Biochemist: The target is the C-terminal domain-containing flagellar basal body P-ring formation protein FlgA, from Pseudomonadota.

Target sequence: MRAPAVPVGAATVVTMPVAKGPPVIKRGDPVLIEAASDGFQISREGIAMGDAAVGARLLVKVGDTRTPVQAIAIADGRATLPGWGQ

Starting binder: SKINPKVFYDRRNLRKIKRKIRKIIKRLRDILKNAEKDDGDNESQIELIKELVEFLKAFLKKIEKEEASL

Predicted structure:
Amino acid sequence: MRAPAVPVGAATVVTMPVAKGPPVIKRGDPVLIEAASDGFQISREGIAMGDAAVGARLLVKVGDTRTPVQAIAIADGRATLPGWGQ
Amino acid sequence: SKINPKVFYDRRNLRKIKRKIRKIIKRLRDILKNAEKDDGDNESQIELIKELVEFLKAFLKKIEKEEASL
């Protein structure tokens, strides 16, 4: 029978409820806009036009289009389409 | 092509891969409908979604040909 351990590490880093945290994508970074399902994915490469933390919306320049594409940051250099997780 | 597939699939599971691709197409079409309802300037977003759908439809046809050759 194991004695319950105090999860000290779980409470040591409590940031303000800033939903986004530090940026994982920065302006000028290459970004892959991904569409994925269970081990299959496709992506379209673009250039970040602003900084984004995980879960944050950013604009991505894709090819020579006149307007940027909106995306949601998920990790360093990776993003999804808005609404993908719904 | 401007679109990069990153896929590992086993040729023995072509039906499973086709199902995954169809799920992605369905989700893209749902997102496309919402984007087309938006009054904002999202022409590039709509174009990207359409390109992804067309790529996946062509990719499905390639897999169907591969499956038929087994």

Structural biologist: Every structure and binding outcome here is predicted by computer, not measured.

Biochemist: What does Ser44→Asp/Ile49→Phe do to the binder?

Structural biologist: It scores far below the starting design. Ser44, on the second helix, hydrogen-bonds to the target's Thr67, while Ile49 only grazes the target's Leu81. The variant has no reliable placement, so its contacts are unknown. A charged aspartate may fit poorly in the serine's spot, though the bulky phenylalanine could also be responsible.

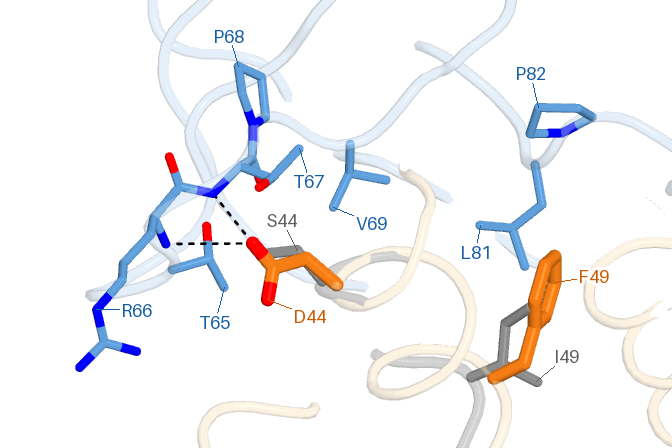
Ser44→Asp/Ile49→Phe near the target's Thr67 and Leu81, with old side chains gray, new ones orange and target residues blue. In every panel, a dashed line is a polar contact in that particular model; some don't hold up in repeat predictions, and the text doesn't count them.

Biochemist: And Lys2→Asp/Glu47→Asn?

Structural biologist: It ties with the start. Position 2, in the opening loop, goes from brushing the target's Ser43 to brushing its Arg44. Neither residue at 47 makes a lasting contact, so little seems at stake.

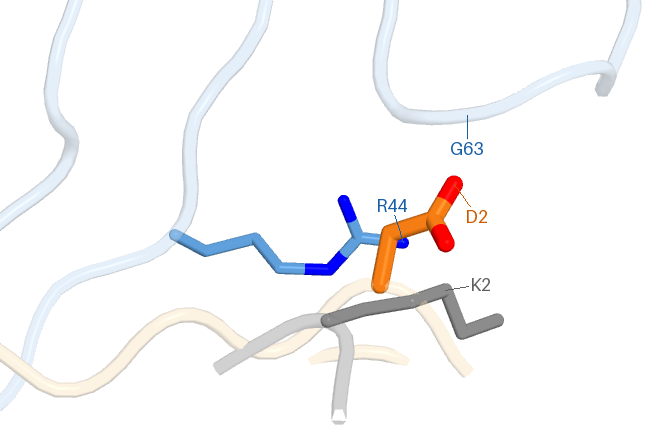
Lys2→Asp with the target's Arg44 and Gly63.

Biochemist: What about Ile31→Val/Leu56→Tyr?

Structural biologist: That scores far below the start, with no dependable pose. Ile31, on the first helix, rests against the target's Trp84, and Leu56, on the second, against its Phe40 and Ile42. Shortening one hydrophobic side chain or making the other larger and more polar could spoil the fit.

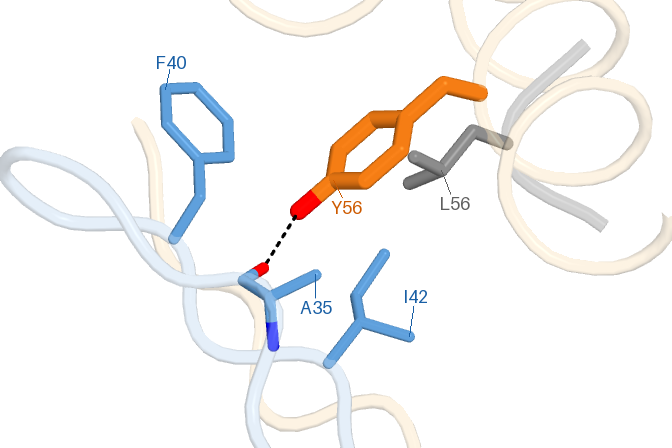
Leu56→Tyr with the target's Ala35, Phe40 and Ile42.

Biochemist: How does Lys23→Glu/Ile24→Leu fare?

Structural biologist: It scores level with the start. On the first helix, Leu24 keeps isoleucine's contacts with the target's Ala36, Ser37, Phe40 and Trp84, and Glu23 adds a hydrogen bond to that serine. The binder gains contacts at Pro5 and Phe8 but loses some at Lys20, which may even things out.

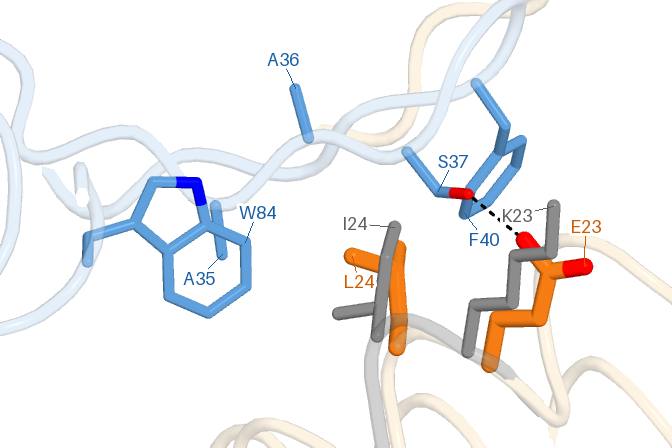
Lys23→Glu/Ile24→Leu beside the target's Ser37, Phe40 and Trp84.

Biochemist: Next is Lys20→Arg/Phe55→Met.

Structural biologist: The score hardly moves. Arg20, on the first helix, keeps lysine's hydrogen bond to the backbone of the target's Asp38, while trading contact with Phe40 for Ser37. Met55 covers the target's Ile42 as phenylalanine does. Both mutations largely preserve the chemistry.

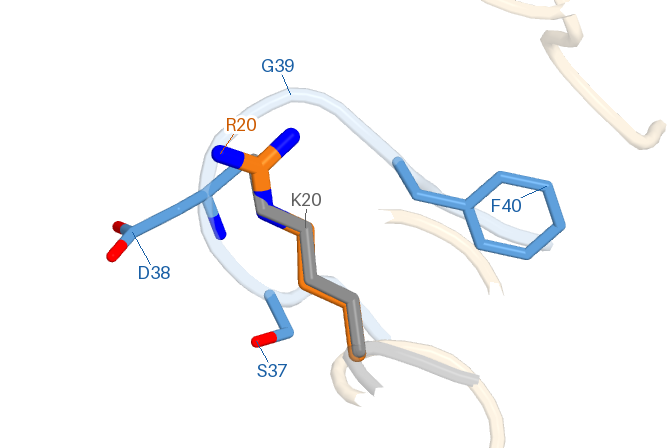
Lys20→Arg beside the target's Ser37, Asp38 and Phe40.

Biochemist: What happens with Ile21→Phe/Asp41→Thr?

Structural biologist: It scores far below the start. Position 21 still meets the target's Phe40, but the binder's Lys20 loses that ring and Ile24 loses the target's Ala36. The larger side chain may be pushing the first helix away. Loop position 41 has no stable contact either way.

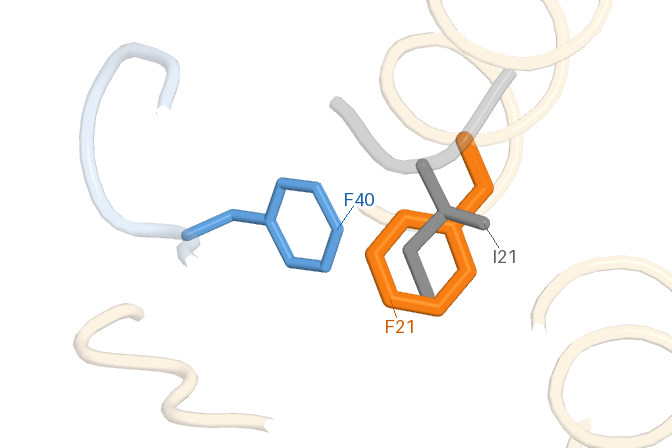
Ile21→Phe with the target's Phe40.

Biochemist: And Phe8→Arg/Lys20→Asn?

Structural biologist: This scores above the start and becomes the running best. Phe8, on the binder's strand, has no persistent contact, whereas Arg8 pairs backbone to backbone with the target's Gln41. Asn20 keeps the bond to the target's Asp38 backbone and adds one to Ser37, as suits a short amide. The binder's Lys16 also gains a salt bridge with that aspartate. Either mutation could account for the gain.

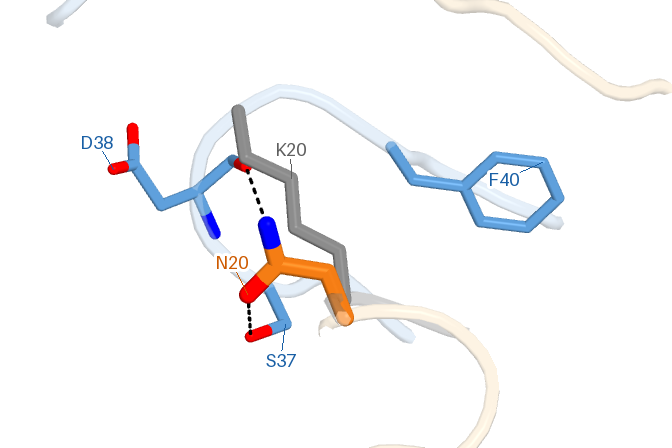
Phe8→Arg/Lys20→Asn, showing position 20 near the target's Ser37, Asp38 and Phe40, with the old binder overlaid on the new pose.

Biochemist: With those carried forward, what does Ile63→Glu/Glu66→Gln do?

Structural biologist: It matches the running best. Both positions lie late in the second helix, with no regular target contact before or after.

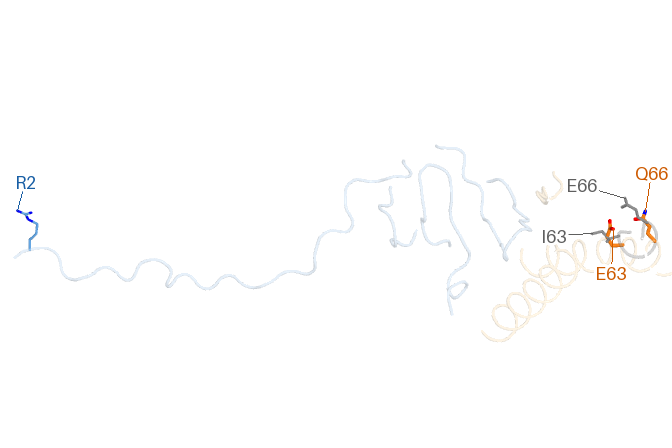
Ile63→Glu/Glu66→Gln with the target's Arg2.

Biochemist: What of Ile3→Asp/Gln45→Asn?

Structural biologist: It scores above the running best and replaces it. Ile3 leans on the target's Arg44, whereas Asp3 makes a backbone hydrogen bond to it. Asn45 keeps glutamine's bond to the target's Gln70 backbone and also touches Val69. The binder's Asp41 and Ser44 gain contacts with Gln70 and Val69, respectively, so the shorter amide may let the second helix settle closer.

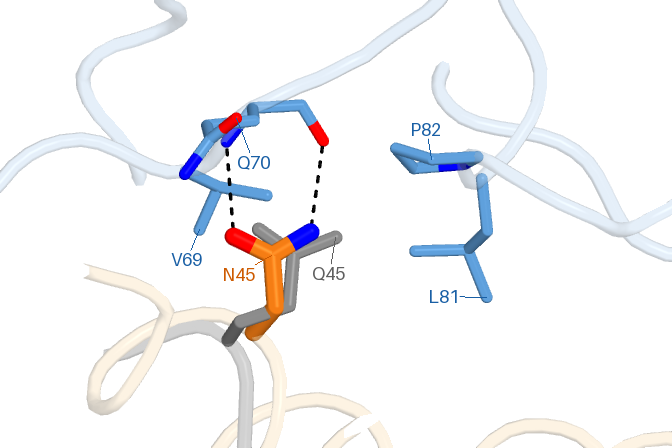
Gln45→Asn beside the target's Val69 and Gln70.

Biochemist: Building on that, Arg8→Gln/Leu56→Phe?

Structural biologist: The score falls far below the running best, and the binder's placement is uncertain. Glutamine could in principle keep Arg8's backbone pairing. I suspect position 56, where a second aromatic residue now accompanies a large drop, perhaps by crowding the target's Phe40 and Ile42.

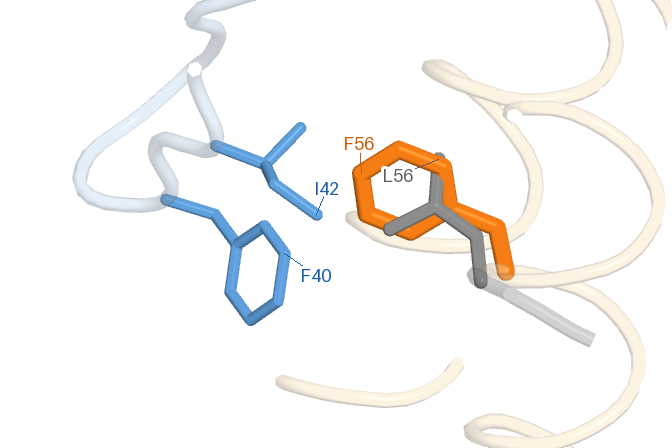
Leu56→Phe with the target's Phe40 and Ile42.

Biochemist: How about Tyr9→Val/Leu52→Ala?

Structural biologist: That round scores below the running best. Tyr9, just past the strand, lies against the target's Phe40, a contact valine loses. Ala52 scarcely reaches the target's Ile42, which leucine covers. The binder's Ile49 picks up the target's Leu81, apparently too little to repay the lost hydrophobic packing.

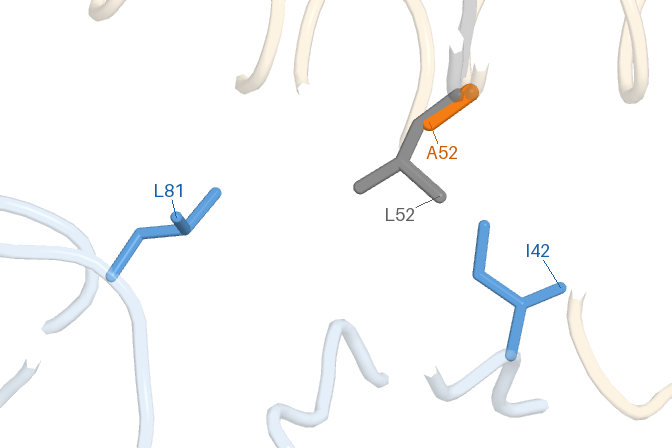
Leu52→Ala with the target's Ile42 and Leu81.

Biochemist: And Asp3→Leu/Lys6→Ala?

Structural biologist: It scores on a par with the running best and isn't kept. Position 3 loses its backbone bond to the target's Arg44, and strand position 6 its pairing with the target's Ser43. The contacts don't explain why this costs so little.

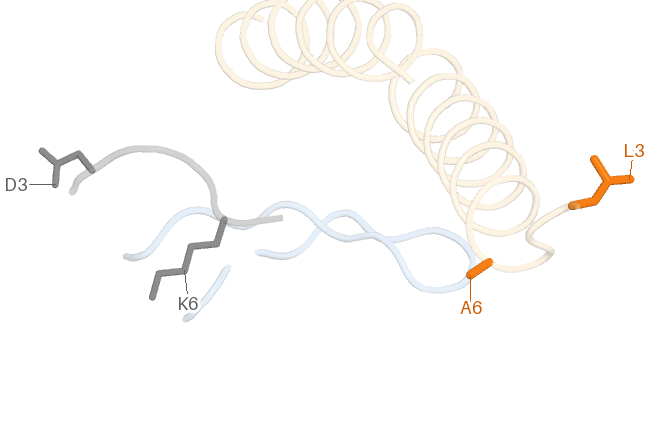
Asp3→Leu/Lys6→Ala, with the old binder overlaid on the new pose and no target residue near enough to draw.

Biochemist: What comes of Asp41→Gln/Asn45→Ser?

Structural biologist: A score below the running best. Gln41 bonds to the backbone of the target's Pro82, giving up Asp41's bond to Gln70. Ser45 still bonds to the target's Gln70 backbone but loses asparagine's packing there and on Val69, so it may be too small.

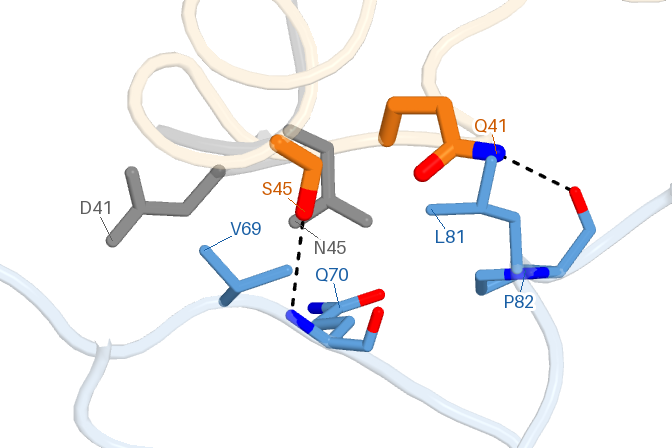
Asp41→Gln/Asn45→Ser near the target's Val69, Gln70 and Pro82.

Biochemist: Then Ser44→Gln/Leu52→Ile?

Structural biologist: It scores far below the running best. Gln44 touches the target's Thr65 and Thr67, but loses serine's hydrogen bonding to Thr67 and its contact with Val69. Ile52 still meets the target's Ile42, so position 44 is the likelier cause, although isoleucine's branching could matter.

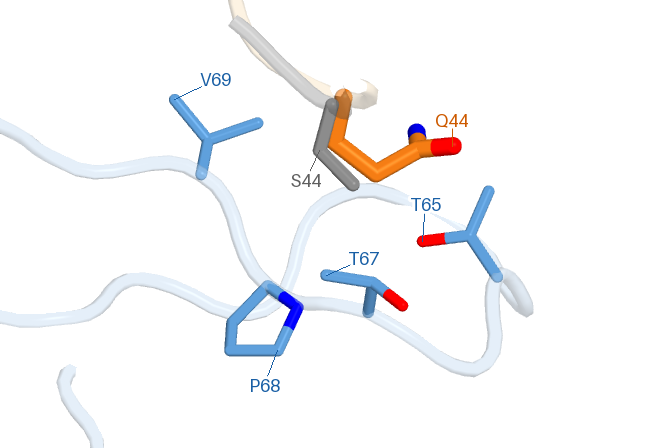
Ser44→Gln near the target's Thr65, Thr67 and Val69.

Biochemist: What about Pro5→Gln/Ser44→Phe?

Structural biologist: Far below the running best is where it lands. Gln5 loses proline's contact with the target's Ile42. Phe44 has no side-chain hydrogen bond to offer and shifts from the target's Thr67 to Gln70, while the binder's Asp41 leaves Gln70 for the target's Arg57. Every replacement of Ser44 accompanies a large drop, suggesting a need for a small hydroxyl side chain, though none is tested alone.

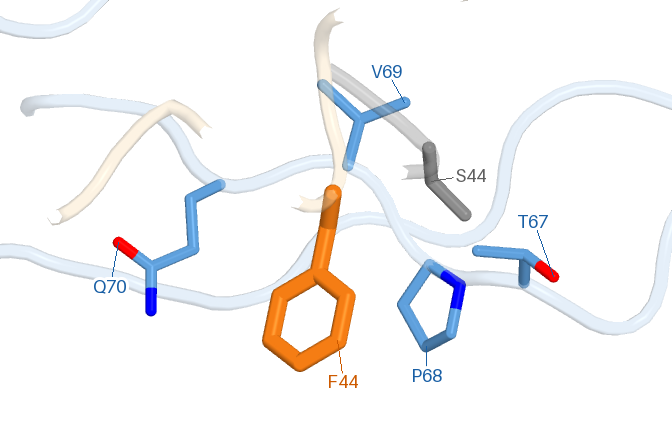
Ser44→Phe near the target's Thr67, Val69 and Gln70.

Biochemist: And Arg8→Glu/Leu48→Lys?

Structural biologist: This scores far below the running best, with no trustworthy pose. Leu48, on the second helix, sits against the target's Val69 and Arg44, so lysine would put a positive charge beside both a hydrophobic residue and an arginine. Glu8 also reverses a charge on the pairing strand, and the effects can't be separated.

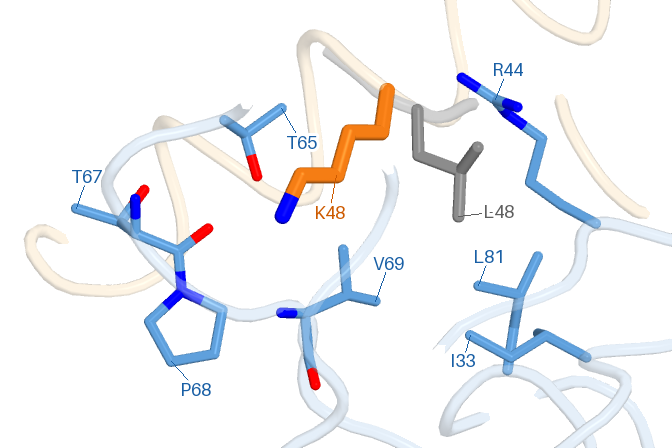
Leu48→Lys near the target's Ile33, Arg44 and Val69, with the variant overlaid on the earlier design's pose.

Biochemist: What does Ile17→Thr/Ile21→Ala do?

Structural biologist: It scores above the running best and takes its place. Both first-helix positions still touch the target's Phe40 with smaller side chains. The binder's Leu48 gains the target's Ile33, while Asn20 lets go of Asp38. Less bulk may let the ring nestle closer, which fits the drop seen with phenylalanine at 21.

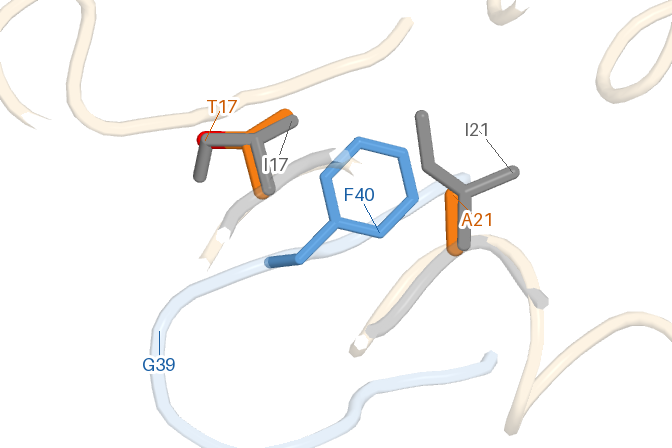
Ile17→Thr/Ile21→Ala with the target's Gly39 and Phe40.

Biochemist: Which design is best overall?

Structural biologist: That last one, which scores far above the start and has a confidently predicted interface. It carries Ile3→Asp/Phe8→Arg/Ile17→Thr/Lys20→Asn/Ile21→Ala/Gln45→Asn.

Final binder: SKDNPKVRYDRRNLRKTKRNARKIIKRLRDILKNAEKDDGDNESNIELIKELVEFLKAFLKKIEKEEASL

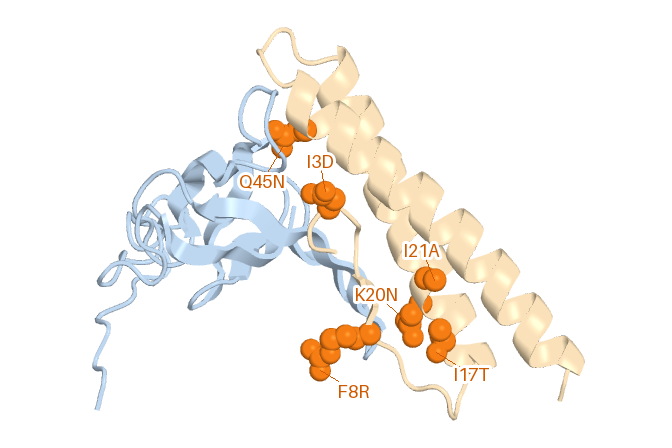
The final complex, with the target pale blue, the binder pale orange and side chains that differ from the start as orange spheres.

Biochemist: So what does this target want from a binder?

Structural biologist: The predictions favor a snug hydrophobic cover over the target's Phe40 and Ile42. The binder supplies it with small residues at 17 and 21, leucines at 52 and 56, and Pro5, Val7, Tyr9, Phe55 and Phe59. Its Ile24, Leu28 and Ile31 cover the target's Trp84, and Leu48 lies against the target's Ile33 and Val69. Leucine at 24 and methionine at 55 appear tolerated.

Around that core, they favor backbone pairing between the binder's strand and the target's Gln41 and Ser43, plus short polar side chains: Asn20 for the target's Ser37, Ser44 for Thr67 and Asn45 for Gln70. The binder's Lys16, Glu47 and Glu51 form modelled salt bridges with the target's Asp38, Arg66 and Arg44, respectively.

They argue against aromatic residues at binder positions 21 and 56, anything larger than serine at 44, a positive charge at 48, and trimming 9 and 52 together. Since mutations come in pairs, each single-position preference remains an inference.